The surface this antibody Fv covers is mostly helical, with acidic side chains scattered among aromatic and aliphatic ones. It belongs to a Nitrospira protein containing a putative MazG NTP pyrophosphohydrolase catalytic core domain.

Target: MDANELSVVRGLINEAGRWHRESIAAHERGDDVGFNHAQEMFLRFGERINEMLGMTPPNWDEVVRLSEELSSATPKSL

Starting antibody: VH: EVQLQQSGAELVKPGASVKLSCTSSGFTSTSPYVQWVKQRPEEGLEWIGRINTNNGNTKYDPKFQGKATITVDTSSNTAYLQLNSLTSEDTALYYCTRGKNARELVADYWGQGTLVTVSA VL: DIQMTQSPASLSASVGETVTITCRASGNIGKLLSWFQQKQGKSPQLLVYSTYYLADGVPSRFSGSGSGTQYSLKINSLQPEDFGTYYCQHVSATIPTFGGGTKLEIK

In silico complex, binder last:
């Protein structure tokens, strides 16, 4: 995987992570529409990640693990 | 090696209450939800509710609102299902479940079930 | 709010046959559907999640399909260990619900 492809997949991982967190937040609020939408978005970004990383069969636990790892590797600046 | 160990069978009288337990082991900190499912003899599965083990927030199917109370003791990794005002309709197997990351409400893991028998 | 209608309620088939079990949702569930197998006297086990994806250790003779409100579980080349009851469940709303089950009996 070249540097451009790696940059694209990192962006996808960030988006998947954001929608995953939103799905949990929407569920906590009792927001069915928001929950369904966030789950749909997570699946769309996650499917592209699985494809780009060549994970066959798809590995959804790895998608979330990468999103958490990427989130912790870019701490907030002070 | 993820395991959900449930408490033993209960034989109780109508009008009583019962408290079932579900202890998690082998989990890394991934999915926050513990869910409870009812199965009456020779019948299908009914979702009761879930608890978020990080903050204690609960959600119930309206059919179980007032019947069921779900709590958690995080120090022992144990969730509880309390059933109130028991009737013969509450005679069932009760399962706890947990999901994985990315699919927190999907029941990847099931406890062995606790049989509750309500008999006069 | 979303109701799952599972069919058939029971099914009898021979080893080596291919069988299909269906679930219909009362509203669009966006492919957020799981399938479970329950053998007599055992807890249910996850077979398929998100319509298509096999849980760990599930044989490739199982496959899921569907979209919108119509979903199916297919078992190719039926084996003796496949008998039991199959349930679908949607997880597309904050209150997930199960289908009524399909009892699969092997001739």
């Amino acid at each position: 995987m070249d540097a451009n492809e790696l940059s694209v997949v990192r962006g996808l991982i960030n988006e998947a992570g954001r929608w995953h967190r939103e799905s949990i937040a929407a569920h906590e609020r009792g927001d069915d529409v928001g929950f369904n939408h966030a789950q749909e978005m997570f699946l769309r970004f996650g499917e592209r990640i699985n494809e780009m990383l060549g994970m066959t069969p798809p590995n959804w636990d790895e998608v979330v693990r990468l999103s958490e790892e990427l989130s912790s590797a870019t701490p907030k600046s002070l | 090696e993820v395991q959900l160990q449930q408490s033993g069978a209960e034989l109780v009288k109508p009008g009583a209450s019962v408290k079932l337990s579900c202890t998690s082991s082998g989990f890394t900190s991934t999915s926050p939800y513990v869910q409870w499912v009812k199965q009456r003899p020779e019948e299908g599965l009914e979702w009761i509710g879930r608890i978020n083990t990080n903050n204690g927030n609960t959600k119930y199917d309206p059919k179980f609102q007032g019947k069921a109370t779900i709590t958690v003791d995080t120090s022992s990794n144990t969730a509880y299902l309390q059933l109130n005002s028991l009737t013969s309709e509450d005679t069932a197997l009760y399962y706890c479940t947990r999901g994985k990351n990315a699919r927190e409400l999907v029941a990847d893991y099931w406890g062995q079930g606790t049989l509750v028998t309500v008999s006069a | 709010d979303i109701q799952m209608t599972q069919s058939p309620a029971s099914l009898s088939a021979s080893v080596g046959e291919t069988v299909t079990i269906t679930c219909r949702a009362s509203g669009n569930i966006g492919k957020l559907l799981s399938w479970f197998q329950q053998k007599q006297g055992k807890s249910p086990q996850l077979l398929v999640y998100s319509t298509y994806y096999l849980a760990d250790g599930v044989p490739s003779r199982f496959s899921g399909s569907g979209s919108g409100t119509q979903y199916s579980l297919k078992i190719n080349s039926l084996q003796p260990e496949d008998f039991g009851t199959y349930y679908c469940q949607h997880v597309s709303a904050t209150i997930p619900t199960f289908g009524g089950g399909t009892k699969l009996e092997i001739k």

Every structure and binding outcome here is computed, with no measurement behind it. Numbering runs sequentially along each chain. Antibody residues are marked heavy or light, and unmarked residues belong to the target.

## Variant 1

Heavy Glu104, in CDR-H3, hydrogen-bonds to the target's His20 and rests against His20 and Ile24. Is heavy Glu104→Phe an upgrade?

Yes, a predicted upgrade, and it is kept. The ring contacts His20, Ser23, Ile24, Phe35 and Gln39. Covering this partly hydrophobic patch probably outweighs losing the hydrogen bond and heavy Lys100's salt bridge to Asp61.

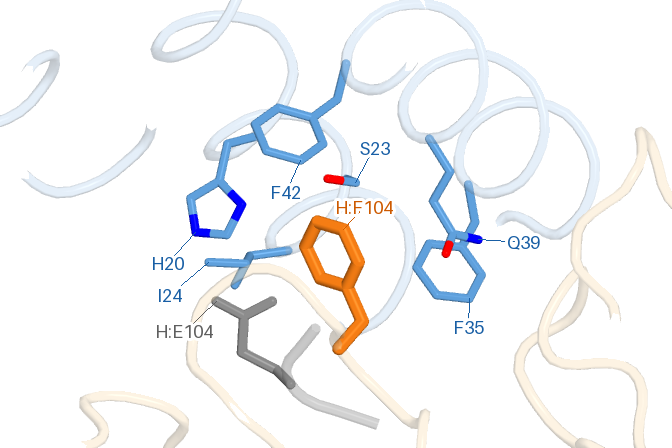
Heavy Glu104→Phe near His20, Ile24 and Phe35, with the old side chain gray, the new one orange and target residues blue. Throughout, dashed lines are the polar contacts of just the one model drawn; the discussion ignores those that don't recur across predictions.

## Variant 2

Light Tyr53, in CDR-L2, hydrogen-bonds to Glu47 and lies against Pro58 and Trp60. What is the likely effect of light Tyr53→Arg?

Likely a loss in binding, so tyrosine stays. Arginine forms a salt bridge with Glu47 and still meets Trp60, but leaves Pro58. A charge pair apparently cannot replace the ring's fit.

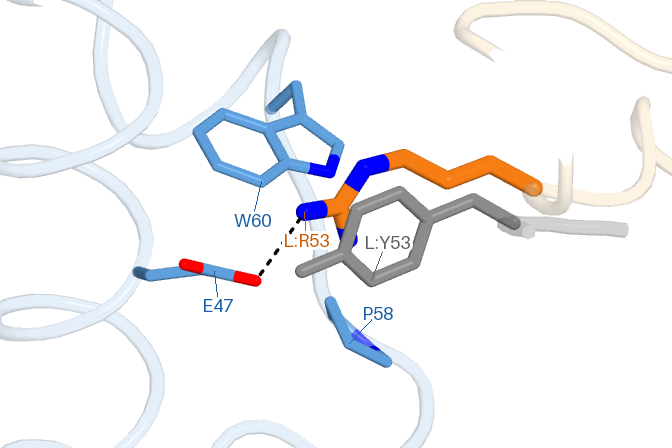
Light Tyr53→Arg with Glu47, Pro58 and Trp60.

## Variant 3

Heavy Asn52, in CDR-H2, touches and hydrogen-bonds to Glu28. Should we expect heavy Asn52→Thr to leave binding intact, or change it?

Expect a change, much for the worse. Threonine keeps both contacts, but Glu28 loses its hold on heavy Tyr33 and its salt bridge to heavy Arg50. The branched side chain may disturb the whole network around this carboxylate.

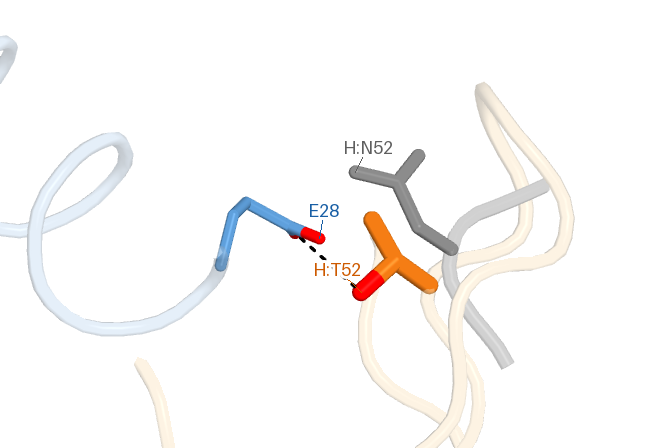
Heavy Asn52→Thr beside Glu28.

## Variant 4

Light Tyr49, a framework residue, leans on Trp60. If light Tyr49→Trp were built, would it beat the best design so far?

Probably not; they are predicted to be even, and tyrosine stays. Tryptophan also meets Trp60, and its larger ring finds no additional partner.

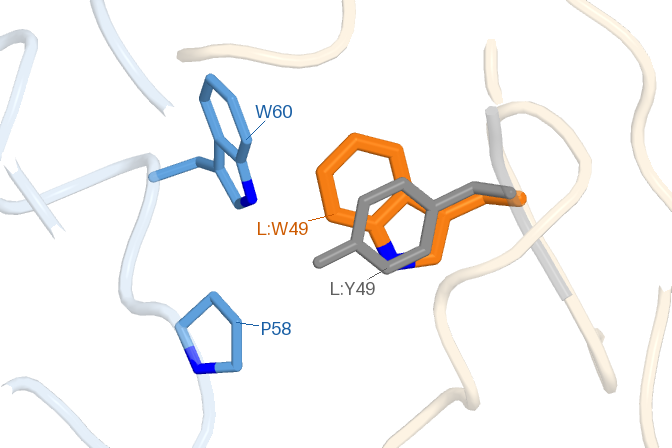
Light Tyr49→Trp with Pro58 and Trp60.

## Variant 5

Heavy Ala102 contacts Trp60, Asp61 and Val64, with a backbone hydrogen bond to Asp61. Light Thr94, in CDR-L3, touches His27 and Gly30 and bonds to Asp32 through both backbone and side chain. Heavy Arg103 and light Ser50 have no steady contacts. Do heavy Ala102→Ser, heavy Arg103→Asn, light Ser50→Asn and light Thr94→Tyr leave binding intact?

Yes, and they improve predicted binding, so all four carry forward. Heavy Ser102 leaves Val64 but adds a hydrogen bond to Asp61, light Asn50 reaches Leu43, and heavy Asn103 stays unengaged. Light Tyr94 retains only Gly30 and the backbone bond. The serine hydroxyl plausibly helps, but no single mutation can be credited.

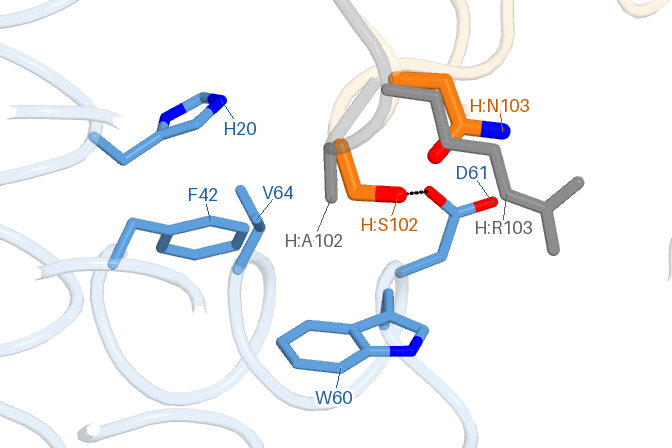
Heavy Ala102→Ser and heavy Arg103→Asn with Trp60, Asp61 and Val64.

## Variant 6

Light Val91, in CDR-L3, only grazes Phe35. Does light Val91→His cost anything in binding?

No, it gains predicted binding and joins the best design so far. Histidine settles against Phe35, probably because its ring spans a gap that valine cannot. Elsewhere, heavy Asn57 regains a hydrogen bond to Glu28, while light Asn50 leaves Leu43.

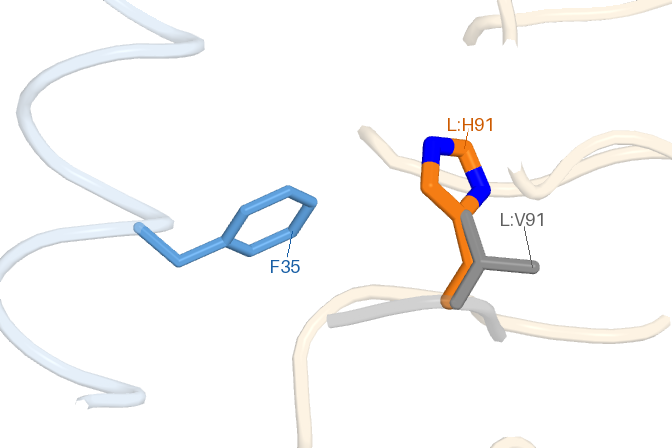
Light Val91→His beside Phe35.

## Variant 7

Light Ala93 makes only glancing contact with Asp32. Is light Ala93→Gly an upgrade?

No, the prediction is more of a sidegrade, and alanine stays. Glycine makes a backbone hydrogen bond to Asn36, and heavy Lys59 pairs with Asp32. These gains may offset the loss of light His91's packing and of the backbone bonds from light Ser92 to Asn36 and light Tyr94 to Asp32.

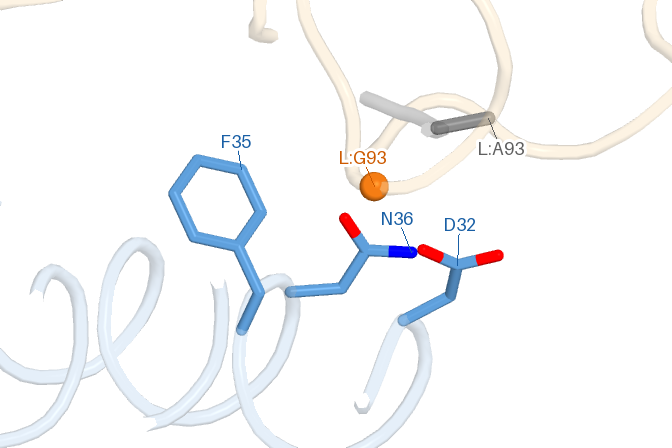
Light Ala93→Gly with Asp32, Phe35 and Asn36.

## Variant 8

Light Ser92 hydrogen-bonds to Asn36 through both backbone and hydroxyl. What is the likely effect of light Ser92→Gln?

Likely a large loss in binding. Glutamine touches Asn36 but makes neither bond, and several heavy-chain contacts with Glu28 disappear. The longer side chain probably cannot fit this close approach.

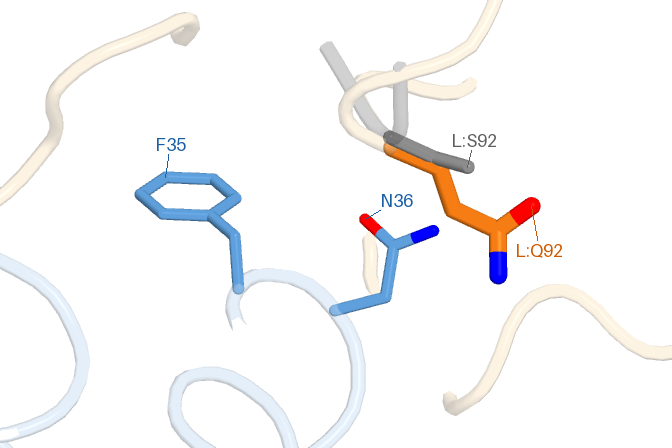
Light Ser92→Gln with Phe35 and Asn36.

## Variant 9

Heavy Arg50 touches and hydrogen-bonds to His27 and pairs with Glu28, which heavy Asn55 skims. Heavy Asn101 makes a backbone bond to His20, and light Tyr49 meets Trp60. Would a variant with heavy Arg50→Lys, heavy Asn55→Val, heavy Asn101→Ser and light Tyr49→Met beat the best design so far?

Probably not; they are modelled as even, and nothing is adopted. The His27, His20 and Trp60 contacts all survive, which may explain the tie. Valine has no steady partner, and lysine lacks the Glu28 salt bridge, which seems dispensable in this combination.

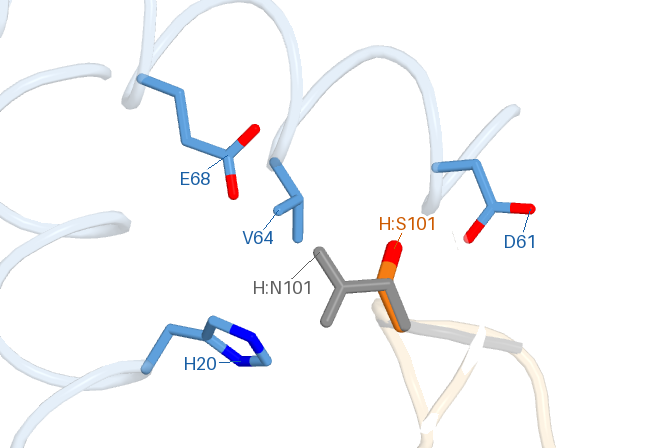
Heavy Asn101→Ser with His20, Asp61 and Val64.

## Variant 10

Heavy Tyr33, in CDR-H1, lies against His27 and Glu28 and, like heavy Asn52, hydrogen-bonds to Glu28. Heavy Phe104 now covers Ser23, Ile24, His27 and Phe35, while light Tyr53 engages Glu47, Pro58 and Trp60. Should we expect heavy Tyr33→Phe, heavy Asn52→Ala, heavy Phe104→Leu and light Tyr53→Ile to change binding?

Yes, expect it to be far weaker. Neither of the first two replacements bonds to Glu28. Leucine touches His20, Ile24 and Phe35, and isoleucine keeps only Trp60. Stripping polar partners from two carboxylates is a plausible cause, though the mutations' shares are unknown.

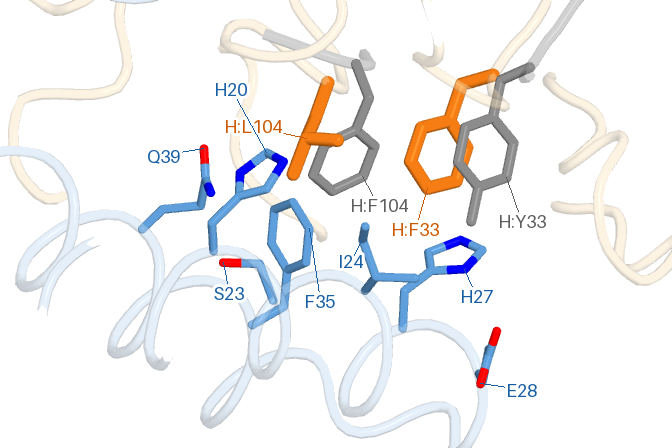
Heavy Phe104→Leu and heavy Tyr33→Phe with Ile24, His27, Glu28 and Phe35.

## Variant 11

Heavy Asn57 bonds to Glu28, heavy Ser102 to Asp61, and light Tyr94's backbone to Asp32. Light Leu32, in CDR-L1, rests on Phe35 and Gln39. Do heavy Asn57→Tyr, heavy Ser102→Phe, light Leu32→Ala and light Tyr94→Phe leave binding intact?

No, they impair predicted binding. Heavy Phe102 contacts Phe42, Trp60 and Asp61, but all those hydrogen bonds vanish, and light Ala32 merely brushes Asn36. The added aromatic contact apparently cannot repay the combined losses.

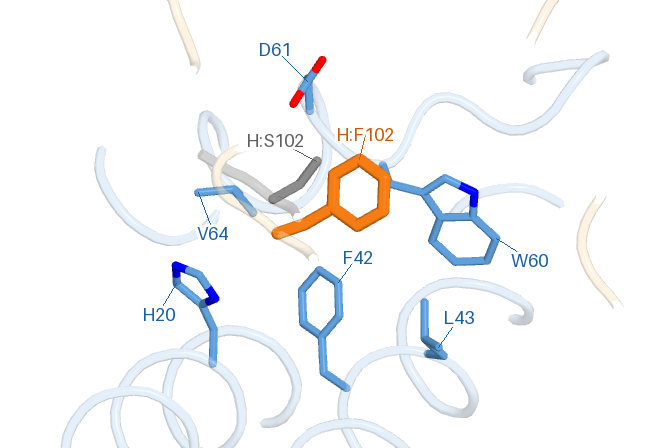
Heavy Ser102→Phe with Phe42, Trp60 and Asp61.

## Variant 12

Heavy Lys59 skims His27, Glu28 and Gly30, and heavy Lys100 touches Asp61. Light Tyr49 and light Tyr53 meet Trp60, the latter also Glu47 and Pro58. Do heavy Lys59→Thr, heavy Lys100→Arg, light Tyr49→Met and light Tyr53→Pro cost anything?

Yes, much predicted binding is lost. Arginine forms a salt bridge with Asp61, but the other three lack steady contacts. Since the methionine is tolerated in variant 9, proline is a likelier culprit, though it is not tested alone.

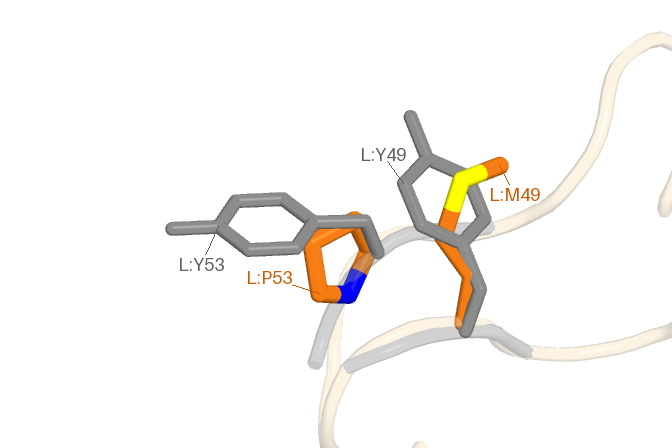
Light Tyr53→Pro and light Tyr49→Met, with the old binder superimposed on the new pose.

## Variant 13

Light Ala93 sits at the edge of contact with Asp32. Is light Ala93→Pro an upgrade?

No, it is a steep predicted downgrade. Proline still grazes Asp32, but both neighbors lose their backbone bonds and light His91 leaves Phe35. Glycine incurs the same losses but makes new bonds, so proline's rigidity may prevent the loop from compensating.

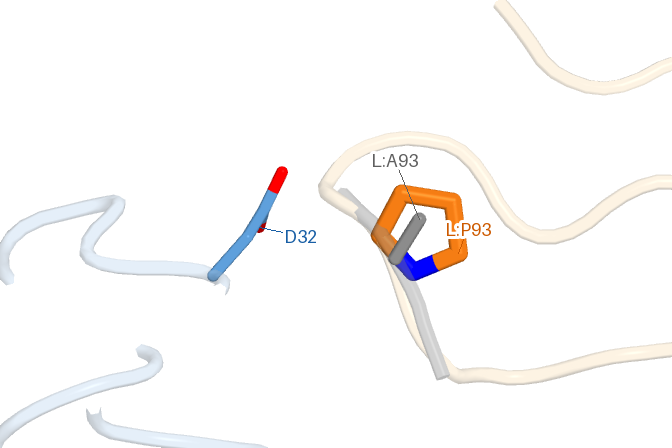
Light Ala93→Pro beside Asp32.

## Variant 14

Heavy Phe104 lies across Ser23, Ile24, His27 and Phe35. What is the likely effect of heavy Phe104→Glu?

Likely a large loss in binding. The restored glutamate scarcely reaches His20 and Ile24. Together with variant 1, this suggests that the patch prefers a broad nonpolar ring to a charge.

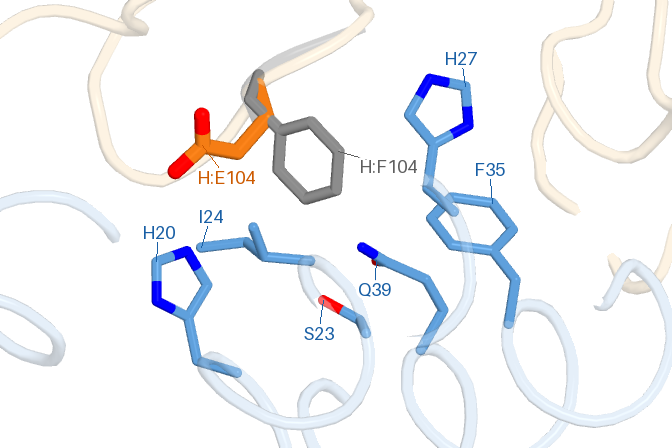
Heavy Phe104→Glu with Ser23, Ile24, His27 and Phe35.

## Variant 15

Heavy Ser102 nestles against Trp60 and bonds twice to Asp61. Should we expect heavy Ser102→Arg to leave binding intact, or change it?

Expect a sharp change for the worse. Arginine touches Trp60 and Val64 and replaces both bonds with a salt bridge to Asp61. Other residues lose contacts with Glu28, Phe35 and Glu47, suggesting that its bulk unsettles the wider interface.

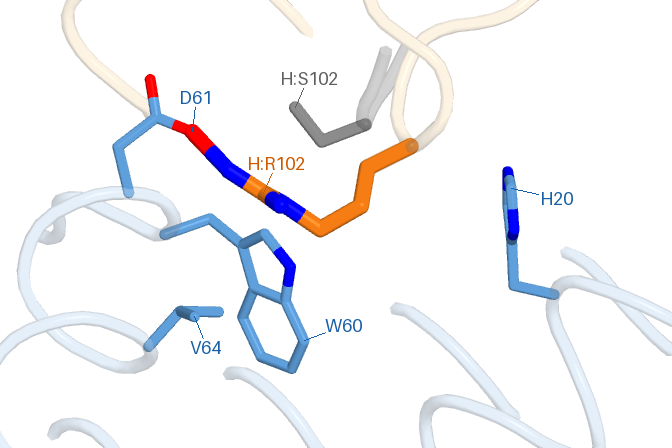
Heavy Ser102→Arg with Trp60, Asp61 and Val64.

## Variant 16

Heavy Ser29 brushes Asp61, heavy Ser102 bonds to it, heavy Phe104 covers the patch around Ile24 and Phe35, and light Tyr53 engages Glu47, Pro58 and Trp60. If built, would heavy Ser29→Arg, heavy Ser102→Tyr, heavy Phe104→Tyr and light Tyr53→Gly together beat the best design so far?

Probably not; the variant is predicted to fall far short. The antibody shifts on the target. Heavy Arg29 pairs with Glu68 but approaches the like-charged Arg65, and heavy Tyr102 loses the Asp61 bonds. Heavy Tyr104 bonds to Glu28 but leaves Phe35, while light Gly53 hardly makes contact. Any of these changes could contribute.

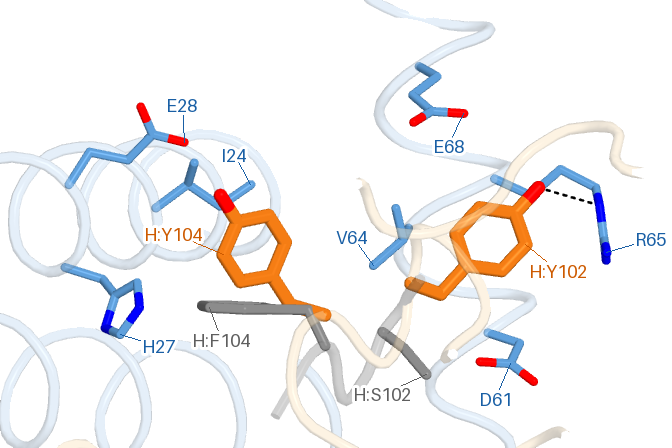
Heavy Ser102→Tyr and heavy Phe104→Tyr with Ile24, His27, Glu28 and Asp61.

## Variant 17

Heavy Leu105, in CDR-H3, presses against His27 and Phe35. Does heavy Leu105→Gly leave binding intact?

No, it severely impairs predicted binding. Glycine holds neither ring, and heavy Ser102 loses its backbone bond to Asp61. Removing the side chain probably leaves a cavity and loosens the loop.

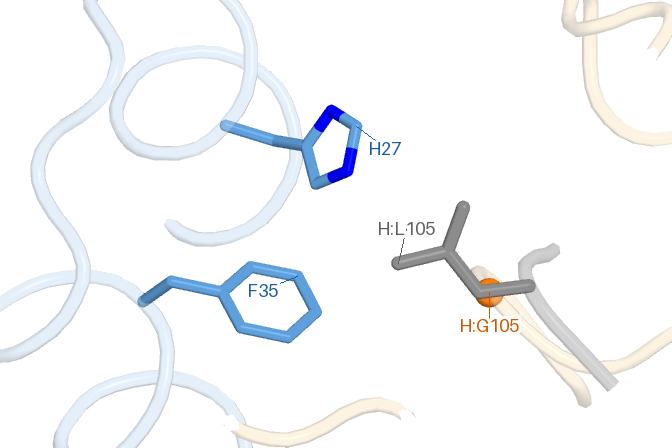
Heavy Leu105→Gly with His27 and Phe35.

## Variant 18

Heavy Asn52 donates a hydrogen bond to Glu28. Does heavy Asn52→Met cost anything in binding?

Yes, the predicted loss is large. Methionine touches Glu28 without bonding, and light His91 slips off Phe35. Since threonine keeps a bond yet also fares badly, this site seems to need asparagine's shape as well as its polarity.

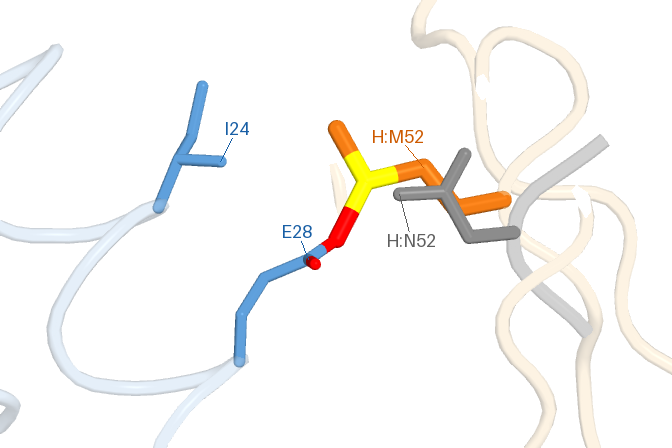
Heavy Asn52→Met with Ile24 and Glu28.

## What the predictions favor

The best design overall is variant 6: VH: EVQLQQSGAELVKPGASVKLSCTSSGFTSTSPYVQWVKQRPEEGLEWIGRINTNNGNTKYDPKFQGKATITVDTSSNTAYLQLNSLTSEDTALYYCTRGKNSNFLVADYWGQGTLVTVSA VL: DIQMTQSPASLSASVGETVTITCRASGNIGKLLSWFQQKQGKSPQLLVYNTYYLADGVPSRFSGSGSGTQYSLKINSLQPEDFGTYYCQHHSAYIPTFGGGTKLEIK

It carries heavy Ala102→Ser, heavy Arg103→Asn, heavy Glu104→Phe, light Ser50→Asn, light Val91→His and light Thr94→Tyr. It is predicted to bind far better than the starting antibody, with moderate confidence in the modelled interface.

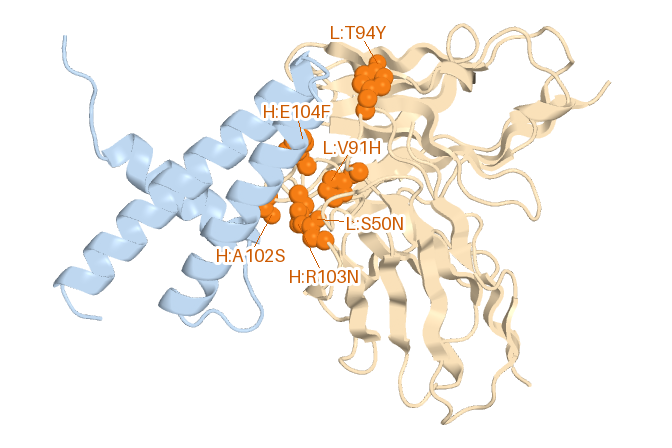
The final complex, with the target pale blue, the binder pale orange and side chains that differ from the start as orange spheres.

The predictions favor close packing around Ile24, His27 and Phe35, supplied by phenylalanine at heavy 104, leucine at heavy 105 and histidine at light 91. Single mutations support each choice.

Around that core, they favor well-fitted hydrogen-bonding groups: heavy Asn52, alongside heavy Tyr33 and heavy Asn57, for Glu28, and small serines at light 92 for Asn36 and heavy 102 for Asp61. Tyrosine suits light 53, offering a hydroxyl to Glu47 and a ring to Pro58 and Trp60, whereas light 49 appears to accept other large hydrophobic residues.

They disfavor glutamate at heavy 104, glycine at heavy 105, proline at light 93, and bulk at light 92 or heavy 102. Although this surface is acidic, neither single mutation to arginine improves predicted binding, even with a new salt bridge: a neutral side chain that fits does better at both sites.